A nanobody against an Acinetobacter phage tail assembly protein

A glutamate at the end of a helix, just before a glycine and a proline, marks one edge of a largely helical site on this Acinetobacter phage tail assembly protein. The binder is a nanobody, numbered sequentially rather than by an antibody scheme. All structures and binding effects here are computed, not measured, and may be mistaken.

Target sequence: MSNEENNLEEFQTPYDYTLIVPLVGSNGETITTINLQEPIISEIEMMAENSKKFGSMKAFKTMLANHTKLDVGTINKMGARDLNGIQKYYDYFLEGPTNTK

Starting nanobody: EVQLVESGGGLVQAGGSLRLSCVASGITIGKRFMAWYRQPPGNERDWVATIARDLPLYADSVKGRFTVSRDNAKNTLYLQMNSLEPEDTATYYCWDFKYDIWGQGTLVTVSS

That glutamate is the target's E95. Each mutant is built on the best design so far, initially the starting nanobody, and every substitution is in the binder.

The first mutant combines F33W in CDR1 with L57V in CDR2. F33 rests against the target's I44, M47 and L94, and L57 against its I44 and E45. The pair makes the nanobody a poorer predicted binder, with no reliable pose. Either the bulkier ring or the shorter branch could spoil the fit.

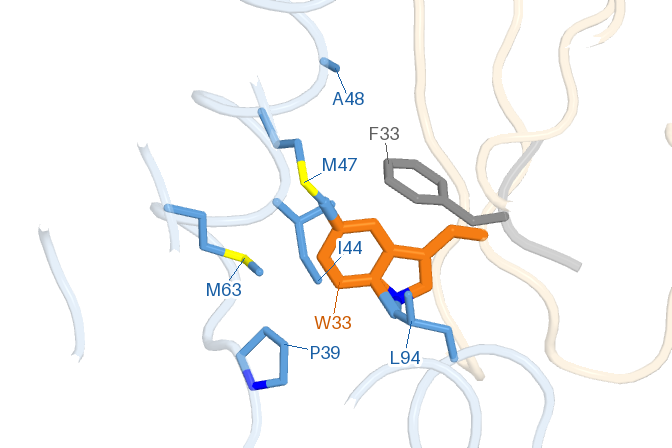
F33W near target I44, M47 and L94, with the old side chain gray, the new one orange and target residues blue. Each close-up shows one of several predicted models, with close polar atoms joined by dashes; the text follows the consensus of the predictions, so the two can differ.

F97Y adds a hydroxyl to a CDR3 ring that contacts target M47, S56 and F60 and whose backbone hydrogen-bonds to S56. The mutant wins on predicted affinity by a wide margin and is carried forward. Y97 keeps all but the F60 contact, while binder F33 gains packing and a backbone hydrogen bond with target E95, and binder W47 reaches target E45. The benefit may come from this resettling of the interface.

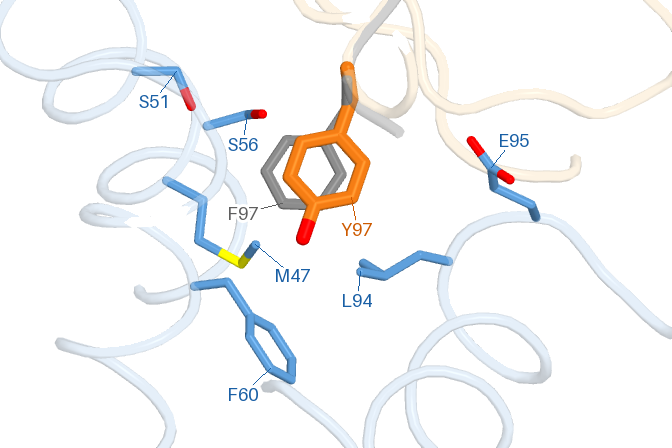
F97Y beside target M47, S56 and F60.

R32K alters a CDR1 arginine lying against target E95. The computed affinity hardly moves, and R32 stays. The lysine forms a salt bridge with E95, and binder Y37 gains contact with target A48, but either positive side chain appears to serve.

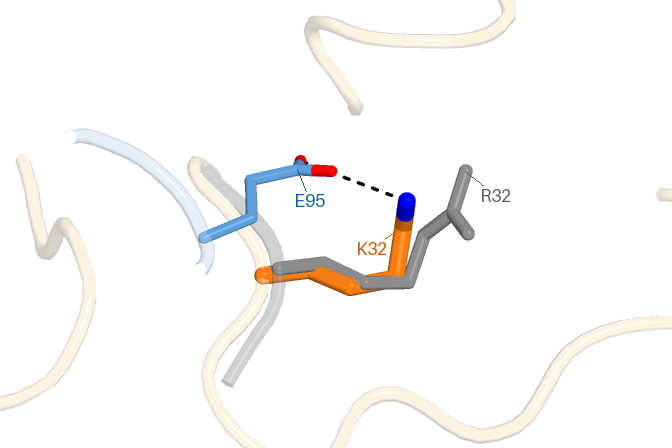
R32K beside target E95.

R53Q and L57H come together in CDR2. R53 hydrogen-bonds to the backbone of target Y92, pairs backbone to backbone with L94, and contacts E95 and G96; L57 now sits against target I41 and I44. The modelled association seems to deteriorate sharply, leaving no dependable pose. Histidine may suit the two isoleucines poorly, though the substitutions cannot be judged separately.

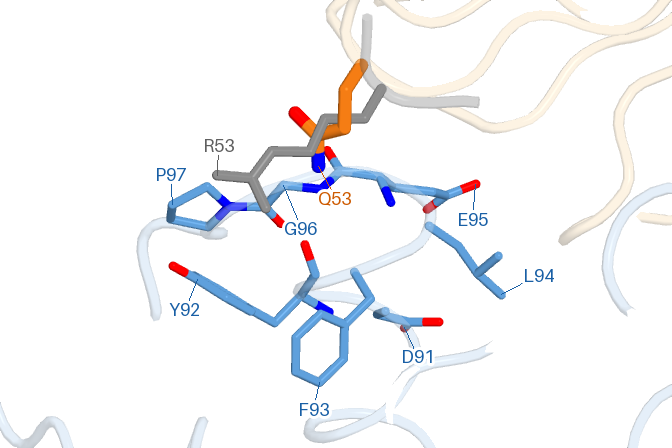
R53Q near target Y92 to G96, with the mutant laid onto the earlier pose.

R53G alone removes the side chain that lies along target E95 and G96. It appears to compromise predicted binding severely, and no convincing pose emerges. Glycine probably both sacrifices side-chain contacts and loosens the backbone that pairs with L94.

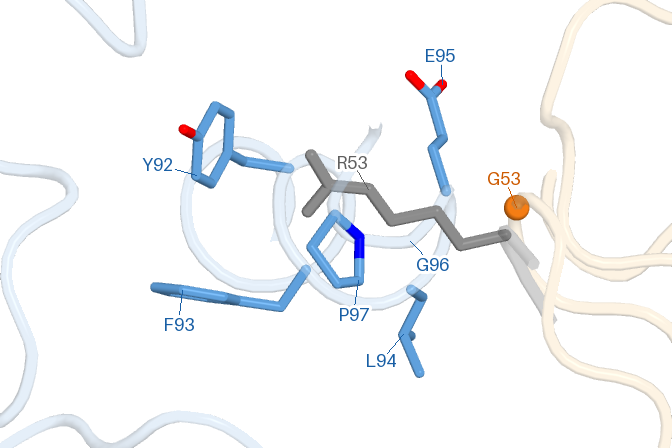
R53G near target Y92 to P97.

F33K puts a charge in place of the ring that contacts target I44, M47, L94 and E95. Predicted binding strength is far lower than for the best design so far. The mutant cannot be placed with confidence, plausibly because a charge is costly to bury among mostly hydrophobic neighbors.

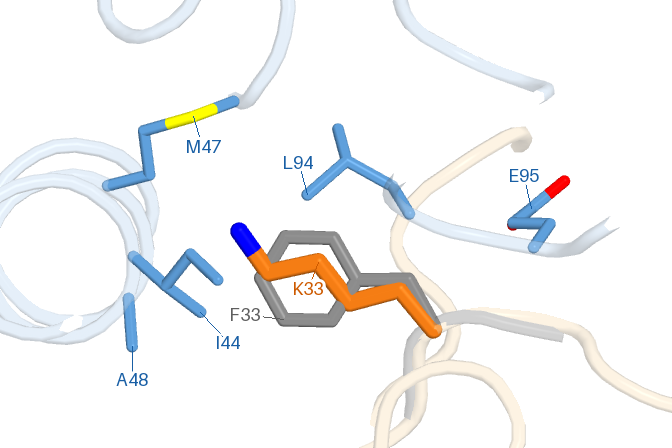
F33K near target I44, M47 and L94, with the mutant laid onto the earlier pose.

L57E and Y97Q replace the leucine on target I41 and I44 and the ring on target M47 and S56. Together they make the nanobody a much poorer predicted binder, without a trustworthy pose. Both trade nonpolar surface for polar groups, so either could be responsible.

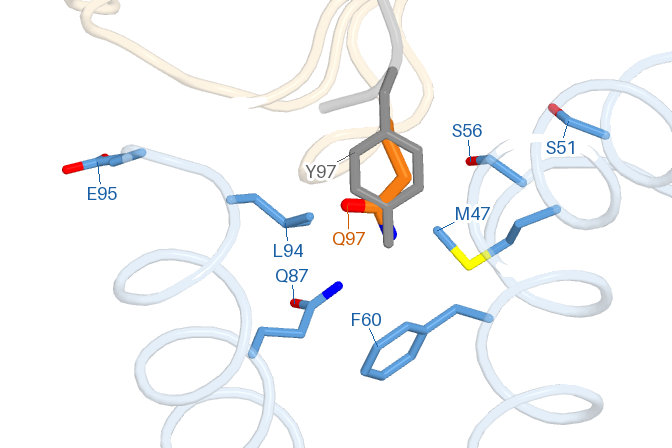
Y97Q near target M47, S56 and F60.

F33D places a short acid where the phenylalanine meets target I44, M47, L94 and E95. The mutant loses heavily on predicted affinity. The nanobody adopts a different pose, with D33 touching target I20 and forming a salt bridge with R81. The original hydrophobic patch seems to reject charge of either sign.

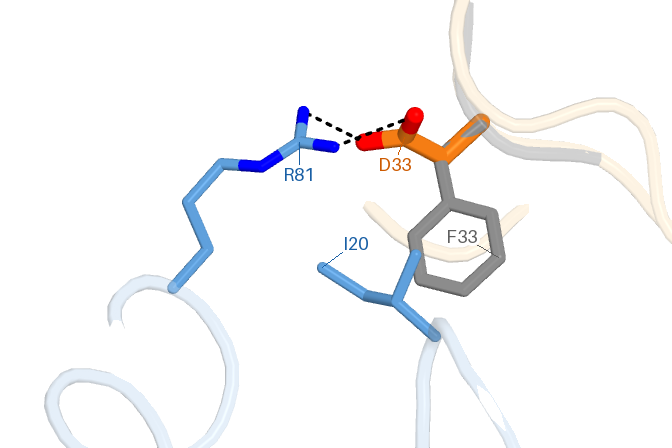
F33D beside target I20 and R81, with the old binder laid onto the new pose.

L57I shifts the branch point of the side chain resting on target I41 and I44. The computed affinity moves downward. Isoleucine touches the same two residues, so the contacts do not explain the loss; leucine's shape may simply fit better.

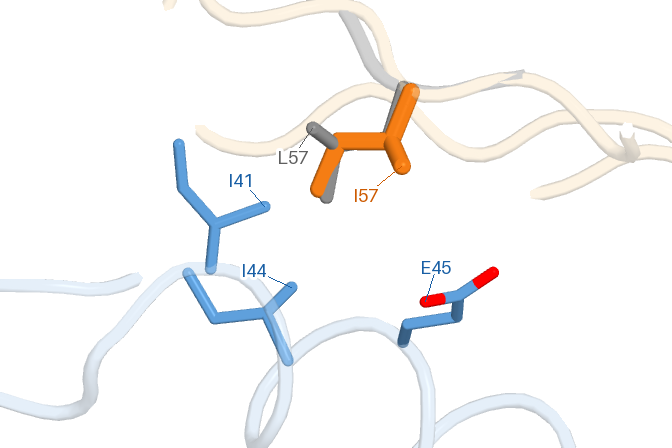
L57I beside target I41, I44 and E45.

K31R in CDR1 accompanies R53N. K31 only grazes target L94 and E95, while R53 bonds to the backbone of Y92 and L94. The modelled association seems to improve, and both substitutions are kept. R31 brushes L94 through P97, whereas N53 retains the arginine's bonds and adds a hydrogen bond to the F93 backbone and packing on L94. A short amide may suit this helix end, though the credit cannot be divided.

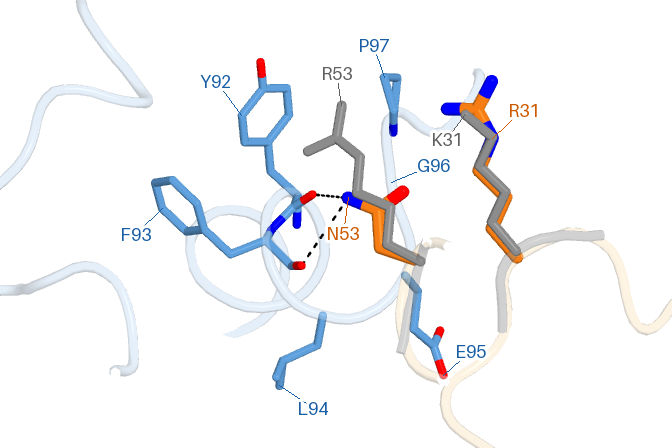
R53N and K31R beside target Y92 to P97.

Y97F removes the hydroxyl from the ring on target M47 and S56. This appears to compromise predicted binding. Phenylalanine keeps the same contacts, while binder N53 loses target G96 and binder R31 settles against E95. Tyrosine is again preferred, although no hydrogen bond from its hydroxyl to the target accounts for this.

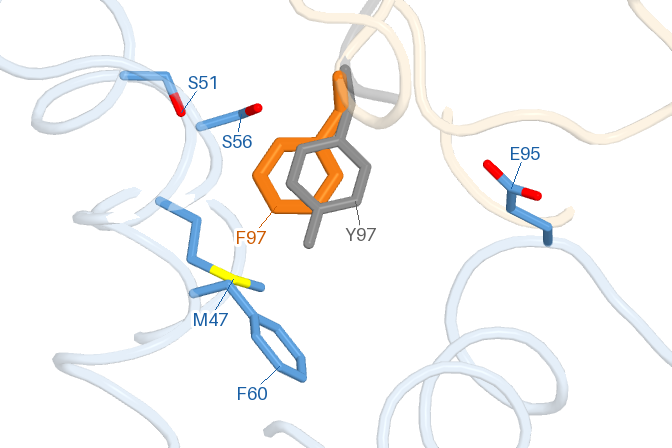
Y97F beside target M47, S56 and F60.

R32Y replaces an arginine that now makes only glancing contact with target E95. Predicted binding strength is far lower, and no reliable pose is found. So light a contact explains little, but since lysine was tolerated, positive charge near E95 may matter, or the ring may disturb CDR1.

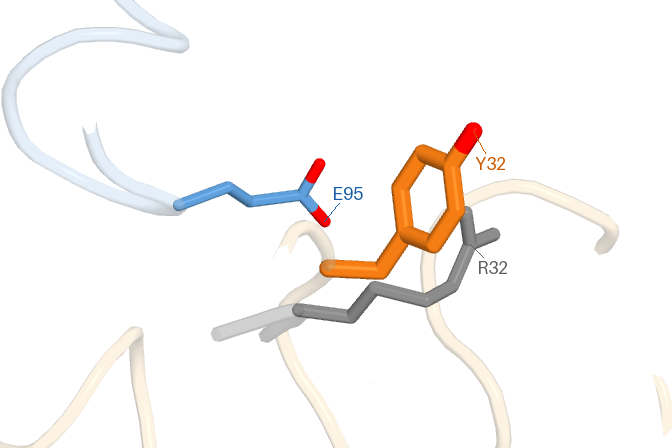
R32Y near target E95, with the mutant laid onto the earlier pose.

N53G removes the amide from a residue bonded to the backbone of target Y92, F93 and L94. It makes the nanobody a much poorer predicted binder. G53 merely skims L94 and E95, and binder F33 loses its hold on E95. New contacts, from binder R31 to the E95 backbone and from L57 to target E45, do not compensate, suggesting that position 53 anchors this edge.

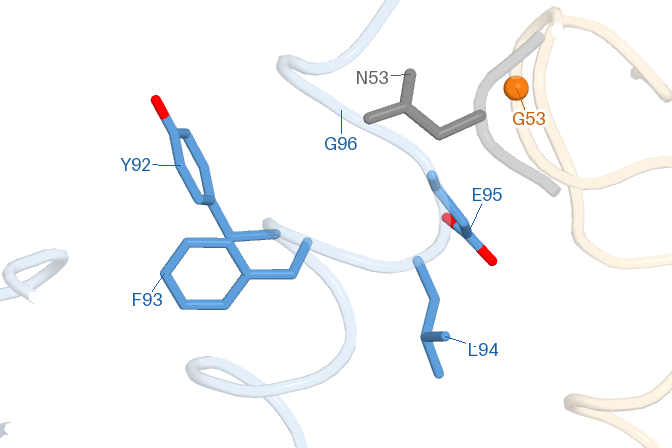
N53G beside target Y92 to G96.

Y97W enlarges the ring lying on target M47 and S56. The mutant loses on predicted affinity. Tryptophan keeps those contacts and also reaches F60 and L94, so touching more of the target is not enough; its bulk may be awkward to accommodate.

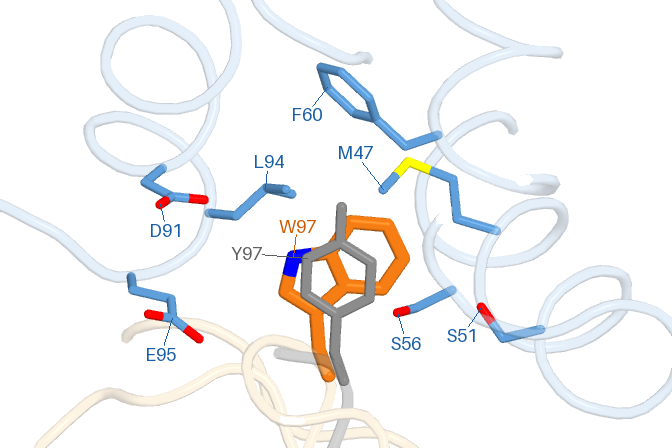
Y97W beside target M47, S56, F60 and L94.

R31N and N53R exchange the residue brushing target L94 to P97 with the one bonded to the Y92 to L94 backbone. The computed affinity moves downward. N31 no longer reaches G96 or P97, and R53 lacks the bond to F93. This fits a preference for asparagine at 53, but position 31 has again changed with it.

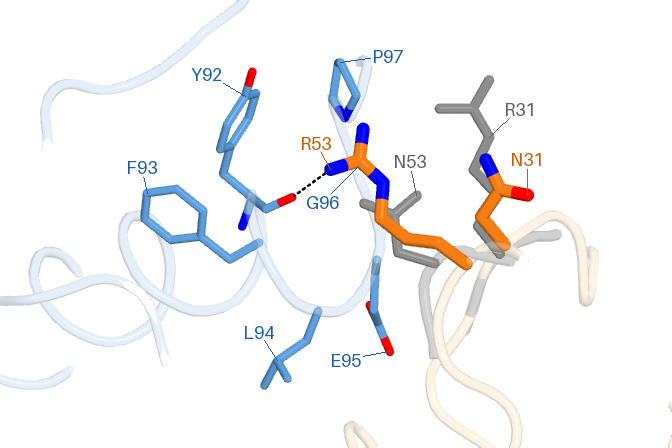
N53R and R31N beside target Y92 to P97.

T50I alters a CDR2 threonine that scarcely reaches target I44 and A48. The modelled association seems to improve greatly, and the substitution is kept. I50 packs against target E45 and A48, and binder Y37 gains contact with A48. Binder D46 forms a salt bridge with target K52, though it also nears the like-charged E49. The larger, nonpolar side chain probably fills a gap against the helix.

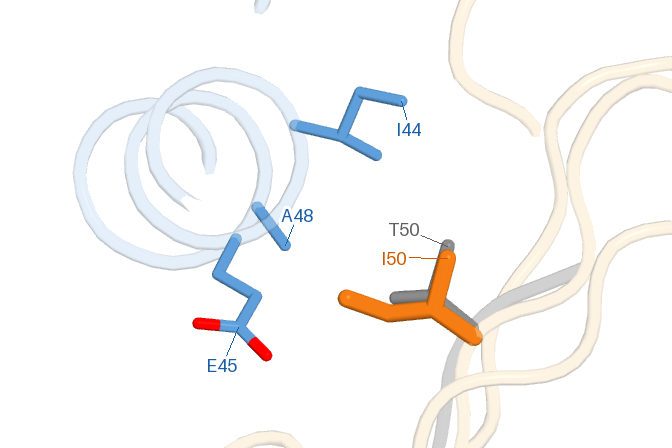
T50I beside target I44, E45 and A48.

N53F sets a ring in place of the asparagine, which now bonds to the backbone of target F93 and L94 and contacts L94 to G96. It appears to compromise predicted binding severely. F53 keeps the backbone pairing with L94 but loses the F93 bond and packs only on G96, presumably because it is bulky and its ring cannot donate a hydrogen bond.

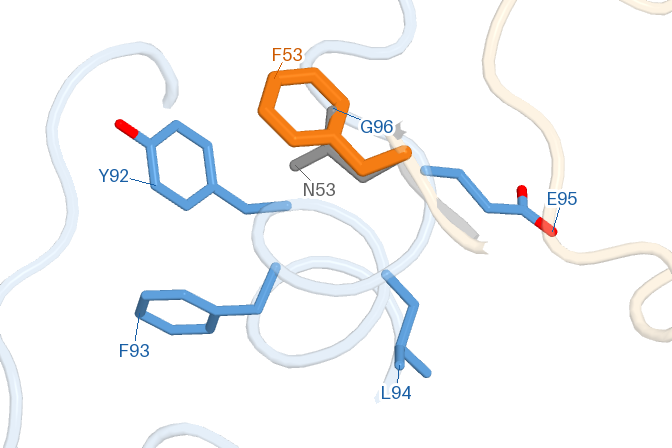
N53F beside target Y92 to G96.

The best design overall carries K31R, T50I, R53N and F97Y. It is predicted to bind far better than the starting nanobody, with a confidently modelled interface.

Final nanobody: EVQLVESGGGLVQAGGSLRLSCVASGITIGRRFMAWYRQPPGNERDWVAIIANDLPLYADSVKGRFTVSRDNAKNTLYLQMNSLEPEDTATYYCWDYKYDIWGQGTLVTVSS

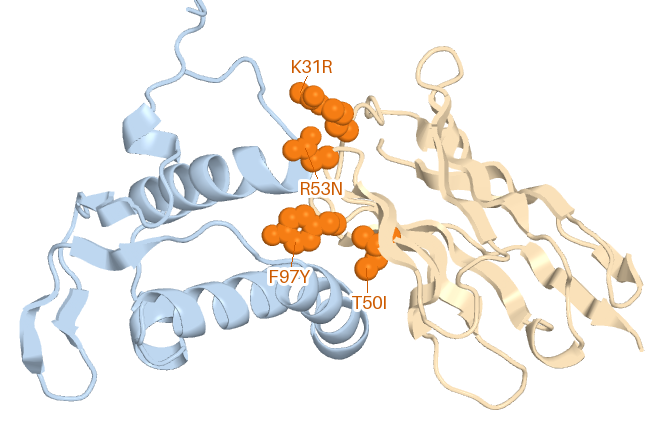
The final complex, with the target pale blue, the binder pale orange and side chains that differ from the start as orange spheres.

The predictions favor a binder that covers the target's hydrophobic helical surface with well-fitted side chains: F33 on I44, M47 and L94, L57 on I41 and I44, I50 against E45 and A48, and Y97 on M47 and S56. At the helix end, they favor a residue at 53 that can hydrogen-bond to the target backbone, best seen with asparagine alongside R31, and arginine or lysine at 32 near E95. Salt bridges from binder E44 and D46 to target K52, and from binder K98 to target D91, border the modelled site but are untested by substitution. The choices to avoid are charge at 33, glycine or phenylalanine at 53, and tyrosine at 32. Even close relatives, isoleucine at 57 and phenylalanine or tryptophan at 97, are predicted to weaken binding.